Researcher: The binder covers a mostly helical surface of a YlbF family regulator from Clostridia, where hydrophobic side chains lie among charged ones.

The target sequence is: MNIYDTANKLATEIKQSEEYKEYKKIKEEINQNPELKEKINQFEMARQEMQKLMIKGGQPVEEKAKEIQDIYAKLIQNEKAKQYFDSEIKFSVMIADVNKIISEAIKDVIM

The starting minibinder, 78 residues long, is: QRPITAREIARILQRFGGDRERFRPVLELIARSAEEIARRGRAPLSPEQRRALLDFAGNFGSRVIQFLVLYFIVLAAQ

Co-folded model of the target and the binder:
Amino acid sequence: MNIYDTANKLATEIKQSEEYKEYKKIKEEINQNPELKEKINQFEMARQEMQKLMIKGGQPVEEKAKEIQDIYAKLIQNEKAKQYFDSEIKFSVMIADVNKIISEAIKDVIM
Amino acid sequence: QRPITAREIARILQRFGGDRERFRPVLELIARSAEEIARRGRAPLSPEQRRALLDFAGNFGSRVIQFLVLYFIVLAAQ
């Protein structure tokens, strides 16, 4: 088995994980609620703007941070949005663990 | 509907990252800084400490984790 076959198998196993299935299920449920989906999109767009402002430097990032915090605070009062954020985090942690395994194995040639 | 506090951010990050030894130093920094923010309204972060927080956030594709860490840095700098 070459490394590309192994990578495809890993991708398949990720898609069979509970973390992936839960994240996918809640995303589908949110897609069926246009108002909630729009608020989650507003959160993501504002977060992207904040990230860009922090890269540029010298910007009044505090105002953007308050804006995002207001959106976040309203979102987590909705149980579906909270489930979405929790499942996104769990999935991201699993992917971070997979990336760490690969990075650690090859760190002698990339560090 | 009140602003999320530094302590609440630390609790969330501990819940999802706290059983991983590789994150223990940065999660301890976050917990210590969250208490200082609660007591004094700010917590000075060295350039190395700020970089450690940003590196921690960079381990994840999570938009929520990235927001929480960025907002924590803003709270510390007040």

How do they meet?

Modeller: The binder's fourth helix lies against target residues including Phe43, Arg47, Met54 and Tyr72. Its first helix and nearby residues cover the target from Asp86 to Lys100. All structures and outcomes here are computed, with no measured affinities behind them.

Researcher: Binder Phe16, in the first helix, rests against target Ile89 and Lys90. What does Phe16His do?

Modeller: It gives a much poorer predicted binder. The model cannot place this design reliably, so its contacts are unknown. Histidine is smaller and more polar, and probably makes a poor substitute against isoleucine and the hydrocarbon stem of lysine. The starting sequence remains the working design.

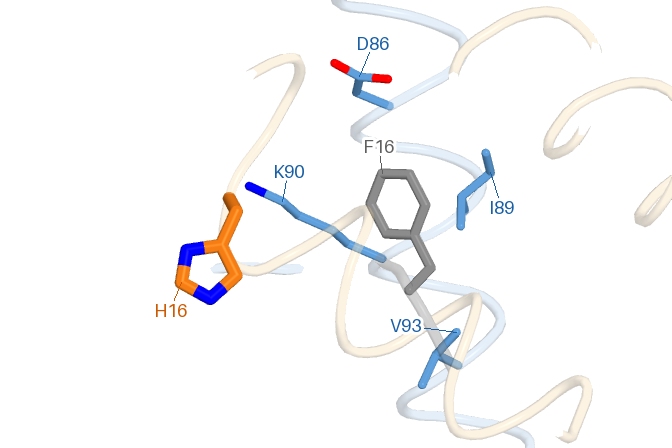
Binder mutation Phe16His is laid onto the earlier pose, with the old side chain gray, the new one orange, and target Asp86, Ile89, Lys90 and Val93 blue. The close-ups each come from a single predicted structure, whose polar contacts are dashed; a bond that most other predictions lack is treated as absent in the text.

Researcher: Next door, binder Gly17 has no consistent contact with the target. How does Gly17Leu fare?

Modeller: This design is far more likely to bind, by the model. Leucine reaches target Val93, and binder Arg22 adds packing against target Asp97. The new side chain plausibly buries hydrophobic surface that glycine leaves open, and may also steady the helix. This becomes the working design.

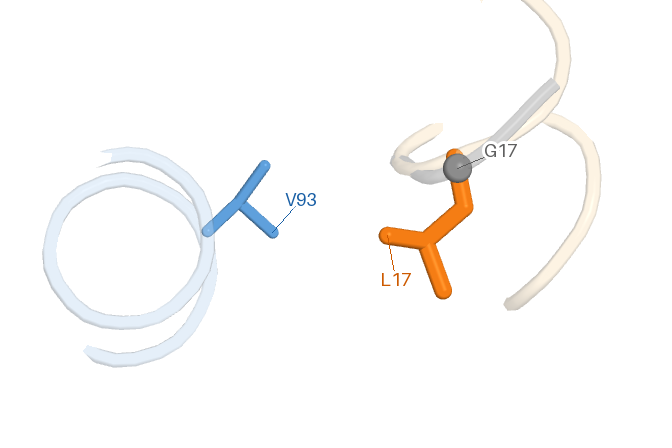
Binder mutation Gly17Leu is shown with target Val93.

Researcher: In the fourth helix, binder Val64 touches target Phe85 and Ile89 and makes a backbone hydrogen bond to Glu88. What about Val64Phe?

Modeller: It is predicted to be neutral. The ring keeps those contacts and reaches target Phe43, but among other shifts, binder Arg63 loses its salt bridge to target Glu44. Gains and losses may cancel, and valine stays.

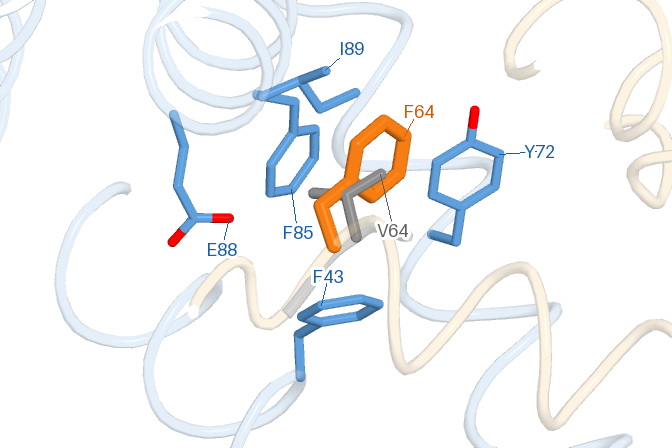
Binder mutation Val64Phe appears among target Phe43, Tyr72, Phe85, Glu88 and Ile89.

Researcher: Binder Gly61, in the loop before that helix, has a backbone hydrogen bond to target Ser92. What follows from Gly61Leu?

Modeller: The mutation is predicted to be strongly deleterious and is dropped. No dependable arrangement of the complex emerges. The loop may need a backbone shape that glycine adopts easily, or there may be no room for a side chain.

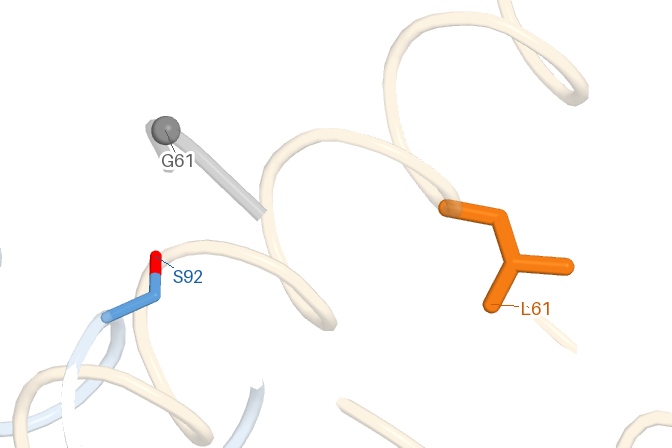
Binder mutation Gly61Leu is superimposed on the earlier pose beside target Ser92.

Researcher: Binder Arg63 lies against target Glu44 and Arg47, forms salt bridges with Glu44 and Glu88, and has a backbone hydrogen bond to Glu88. How does Arg63Pro compare?

Modeller: It yields a better predicted binder and joins the working design. Proline retains only the packing against target Glu44, and a few contacts elsewhere disappear, so the contacts do not explain the gain. This position begins the fourth helix, where proline's constrained ring may help preset the backbone.

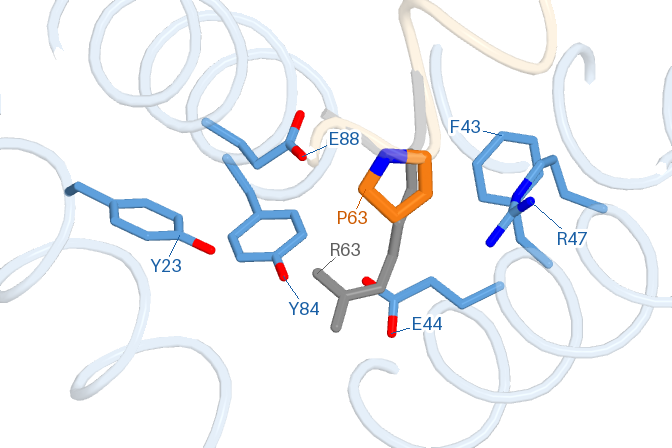
Binder mutation Arg63Pro is drawn with target Tyr23, Phe43, Glu44, Arg47, Tyr84 and Glu88.

Researcher: Binder Arg2, in the opening loop, only grazes target Gln69 and Ala73. What happens with Arg2Val?

Modeller: The design is about as likely to bind, by the model. Valine brushes the same residues, probably too lightly for its chemistry to matter. Arginine stays.

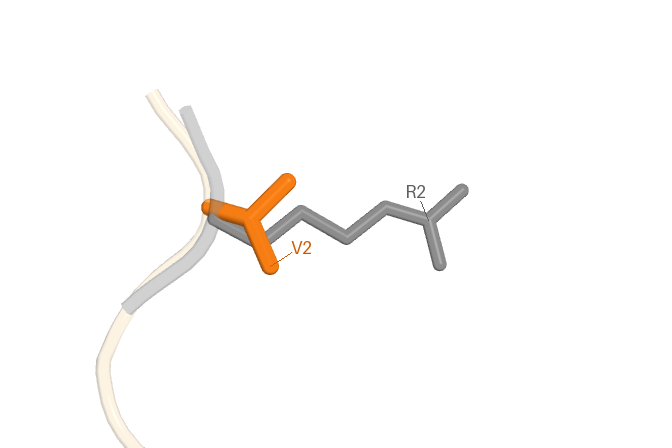
Binder mutation Arg2Val is shown with no target residue near enough to draw.

Researcher: Binder Ile73, in the fourth helix, touches target Met54. And Ile73His?

Modeller: That is predicted to be neutral and is not kept. Histidine still meets the methionine, suggesting that this contact tolerates a more polar partner.

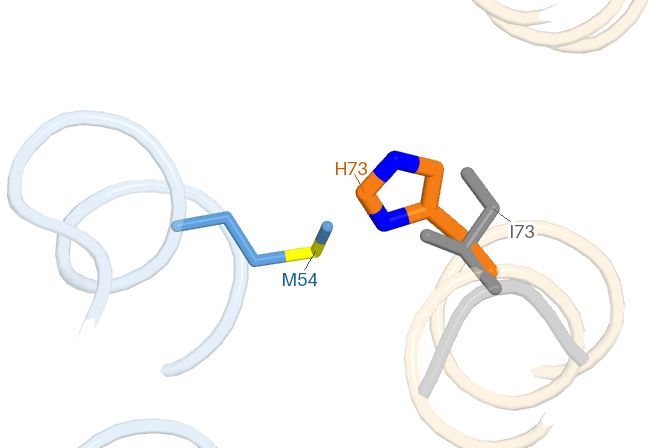
Binder mutation Ile73His appears beside target Met54.

Researcher: At the tip of the binder, Gln1 rests on target Gln77. What does Gln1Met do?

Modeller: It makes neither a better nor a poorer predicted binder. Methionine spreads across target Ala73, Lys74 and Gln77, but extra contact from a presumably mobile chain end may be worth little. Glutamine remains.

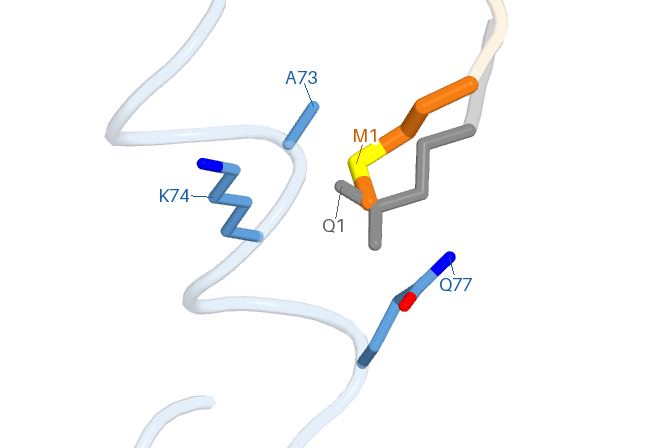
Binder mutation Gln1Met is pictured with target Ala73, Lys74 and Gln77.

Researcher: Binder Val74, late in the fourth helix, sits against target Ala65. How does Val74Phe fare?

Modeller: By the model, binding is about equally likely, so valine stays. Phenylalanine touches target Glu62 as well as Ala65, though a charged neighbour may offer the ring little hydrophobic burial.

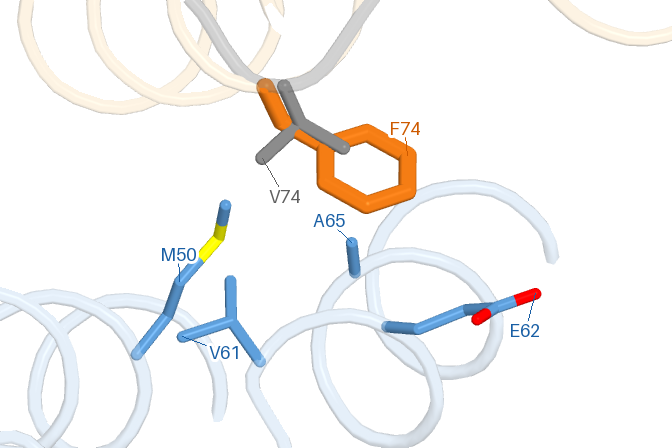
Binder mutation Val74Phe is shown with target Met50, Val61, Glu62 and Ala65.

Researcher: Back at binder Arg2, with its faint contacts to target Gln69 and Ala73, what about Arg2Met?

Modeller: It is predicted to be neutral and is left out. Methionine merely skims target Gln69. Together with the valine result, this suggests that the position contributes little.

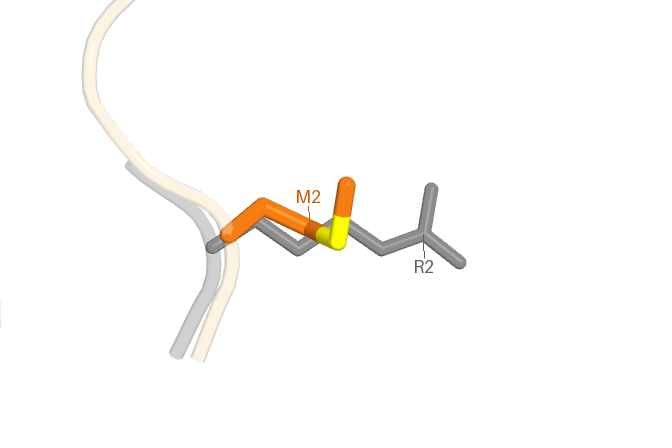
Binder mutation Arg2Met appears without target residues, none being close enough to draw.

Researcher: Binder Arg20, in a loop, touches target Val93 and forms a salt bridge with Asp97. What comes of Arg20Glu?

Modeller: The design is far less likely to bind, by the model. Glutamate puts a negative charge near target Asp97, so repulsion probably replaces attraction. The working design keeps arginine.

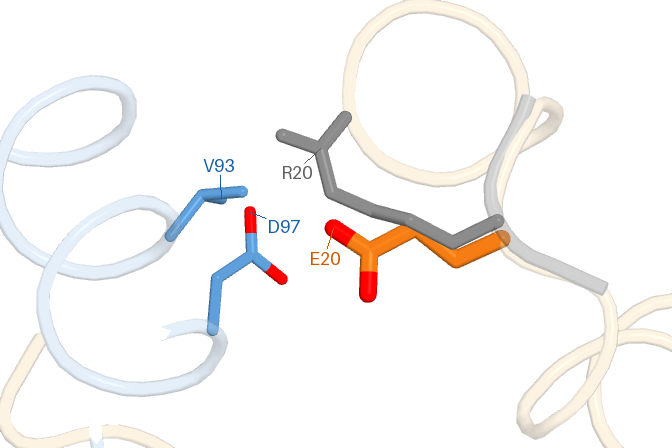
Binder mutation Arg20Glu is drawn beside target Val93 and Asp97.

Researcher: Binder Leu70, in the fourth helix, lies against target Met50, Gln51 and Met54. How does Leu70Phe compare?

Modeller: It gives a comparable predicted binder. Phenylalanine meets the same residues, so added hydrophobic bulk apparently offers nothing extra here. The mutation is not carried forward.

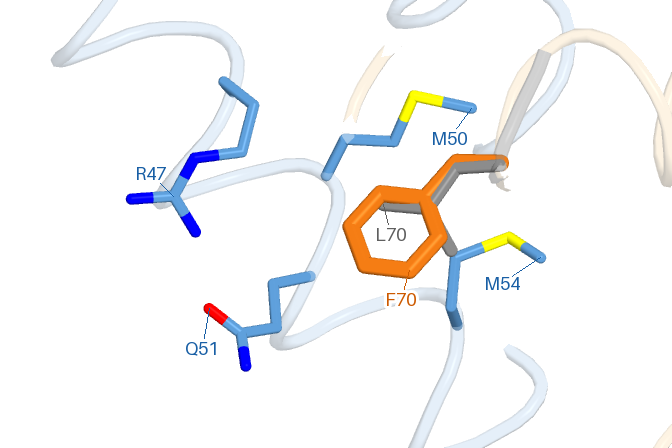
Binder mutation Leu70Phe appears with target Arg47, Met50, Gln51 and Met54.

Researcher: From that same leucine, against target Met50, Gln51 and Met54, what does Leu70Glu do?

Modeller: It is predicted to be beneficial and enters the working design. Glutamate forms a salt bridge with target Arg47 while touching Met54 and Pro60. Nearby, binder Leu54 gains contact with target Met54, binder Pro63 shifts to target Arg47, and binder Ile73 shifts to target Pro60. Charge pairing is a likely reason, though these rearrangements may contribute.

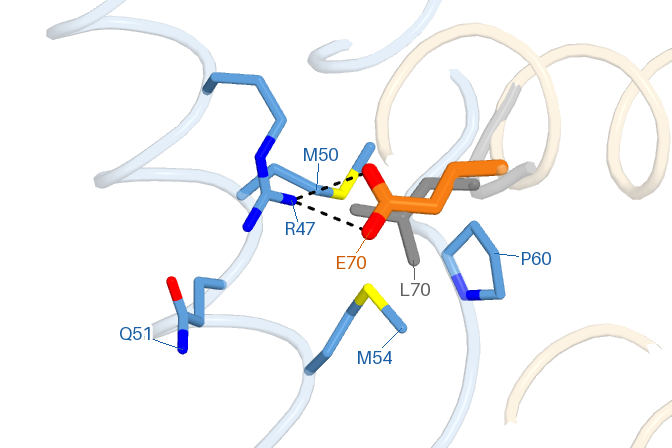
Binder mutation Leu70Glu is shown among target Arg47, Met50, Gln51, Met54 and Pro60.

Researcher: A helical turn away, binder Phe67 nestles among target Phe43, Ile68, Gln69 and Tyr72. What about Phe67Val?

Modeller: The result is a much poorer predicted binder. Valine touches target Phe43, Arg47 and Ile68 but no longer reaches Gln69 or Tyr72. It probably leaves the site underfilled, and its branched shape is less suited to a helix. Phenylalanine stays.

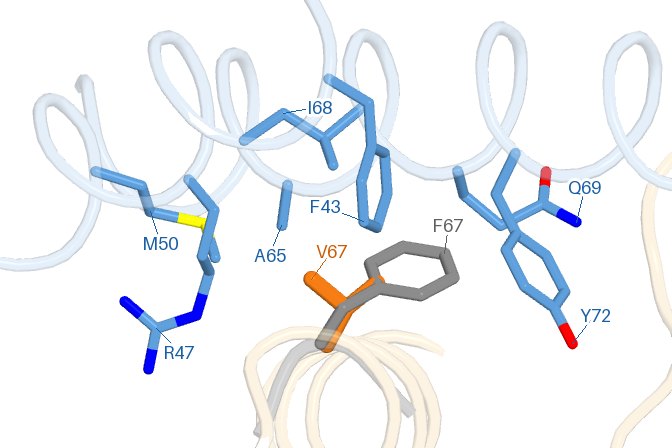
Binder mutation Phe67Val is pictured with target Phe43, Arg47, Met50, Ala65, Ile68, Gln69 and Tyr72.

Researcher: Binder Glu70 now pairs with target Arg47 and touches Met54 and Pro60. What happens with Glu70Ser?

Modeller: This design is less likely to bind, by the model, and is set aside. Serine contacts target Met50 and Met54, but the salt bridge is gone, and binder Val64 loses contact with target Phe43. A short, uncharged side chain seems unable to replace the carboxylate.

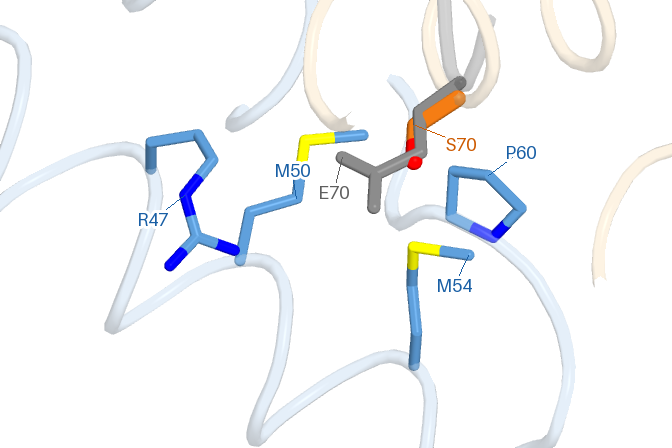
Binder mutation Glu70Ser appears beside target Arg47, Met50, Met54 and Pro60.

Researcher: And Glu70Asn, replacing that same partner of target Arg47?

Modeller: It is predicted to be deleterious, so glutamate remains. Asparagine also touches target Met50 and Met54 without a salt bridge. A new hydrogen bond from binder Arg50 to the backbone of target Met54 does not make up the difference. The variants here suggest that negative charge matters more than polarity alone.

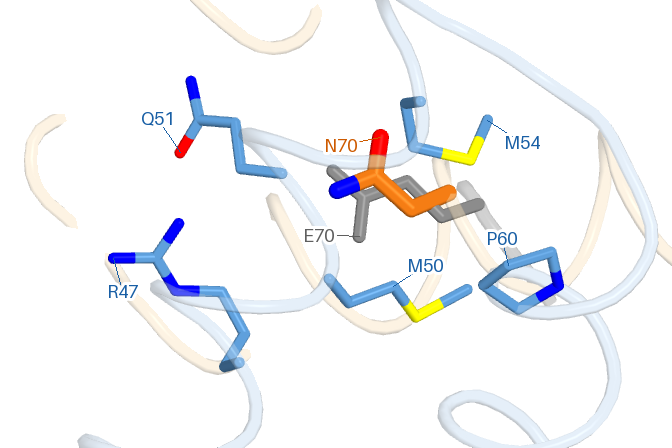
Binder mutation Glu70Asn is drawn with target Arg47, Met50, Gln51, Met54 and Pro60.

Researcher: The binder's C-terminal Gln78 has only a glancing contact with target Lys66. How does Gln78Asn fare?

Modeller: It is predicted to be neutral and is not adopted. The shorter amide has no persistent target contact, but there is probably little to lose here.

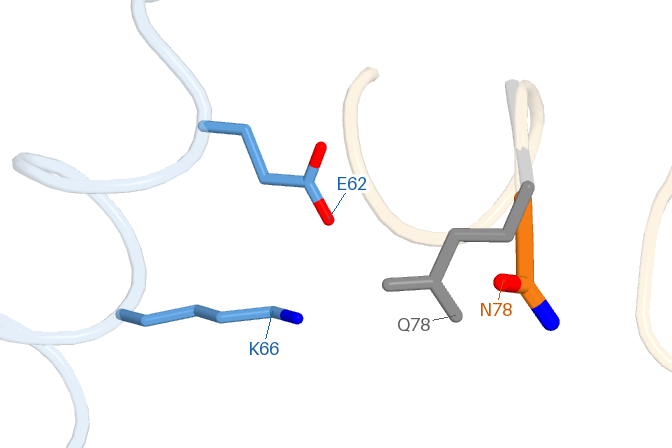
Binder mutation Gln78Asn is shown with target Glu62 and Lys66.

Researcher: Returning to binder Phe67, against target Phe43, Ile68, Gln69 and Tyr72, what does Phe67Trp do?

Modeller: It makes a poorer predicted binder, though the setback is smaller than with valine. Tryptophan keeps those contacts and adds target Arg47. However, binder Leu54, Pro63 and Glu70 lose contact with target Met54, Arg47 and Pro60, respectively. The larger ring may disturb the surrounding fit, and phenylalanine is retained.

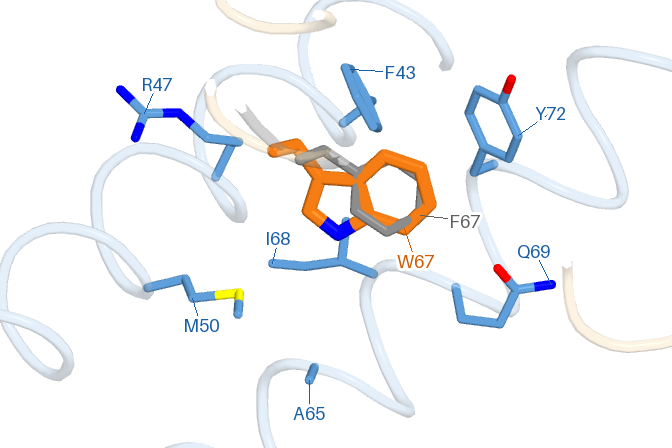
Binder mutation Phe67Trp appears among target Phe43, Arg47, Met50, Ala65, Ile68, Gln69 and Tyr72.

Researcher: Which design is best overall?

Modeller: The working design carrying Gly17Leu, Arg63Pro and Leu70Glu. It is a far better predicted binder than the starting design, with a confidently modelled interface.

Its sequence is: QRPITAREIARILQRFLGDRERFRPVLELIARSAEEIARRGRAPLSPEQRRALLDFAGNFGSPVIQFLVEYFIVLAAQ

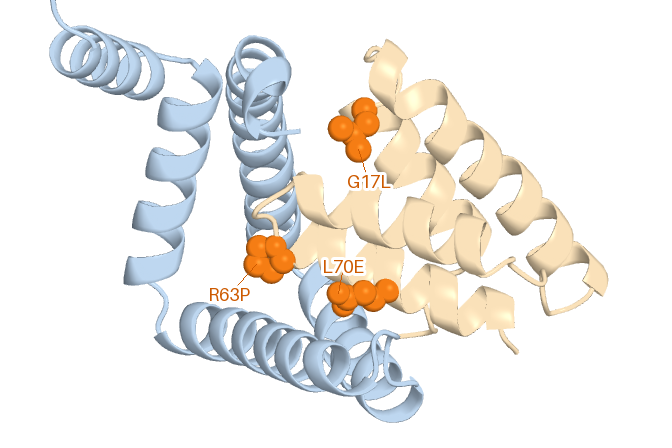
The whole final complex shows the target in pale blue and the binder in pale orange, with the side chains from Gly17Leu, Arg63Pro and Leu70Glu as orange spheres.

Researcher: What does this target want from a binder?

Modeller: The predictions favor well-fitted hydrophobic side chains with complementary charges beside them. On one side, binder Phe16 and Leu17 cover target Ile89, Lys90 and Val93, while binder Arg20 supplies a positive charge for target Asp97. On the other, binder Phe67 provides a ring of suitable size among target Phe43, Ile68 and Tyr72, and binder Glu70 supplies a negative charge for target Arg47. Between them, valine suffices at binder position 64. Where the binder's loop enters its fourth helix, the predictions favor Gly61 and Pro63, probably for their backbone shapes.

They disfavor histidine at binder position 16, a negative charge at 20, bulk at 61, a smaller or larger side chain at 67, and trading Glu70 for an uncharged polar residue. The mutations at the chain ends and at binder positions 73 and 74 leave predicted binding about the same, so fit and charge at the main patches appear to matter more than added contact at the edges.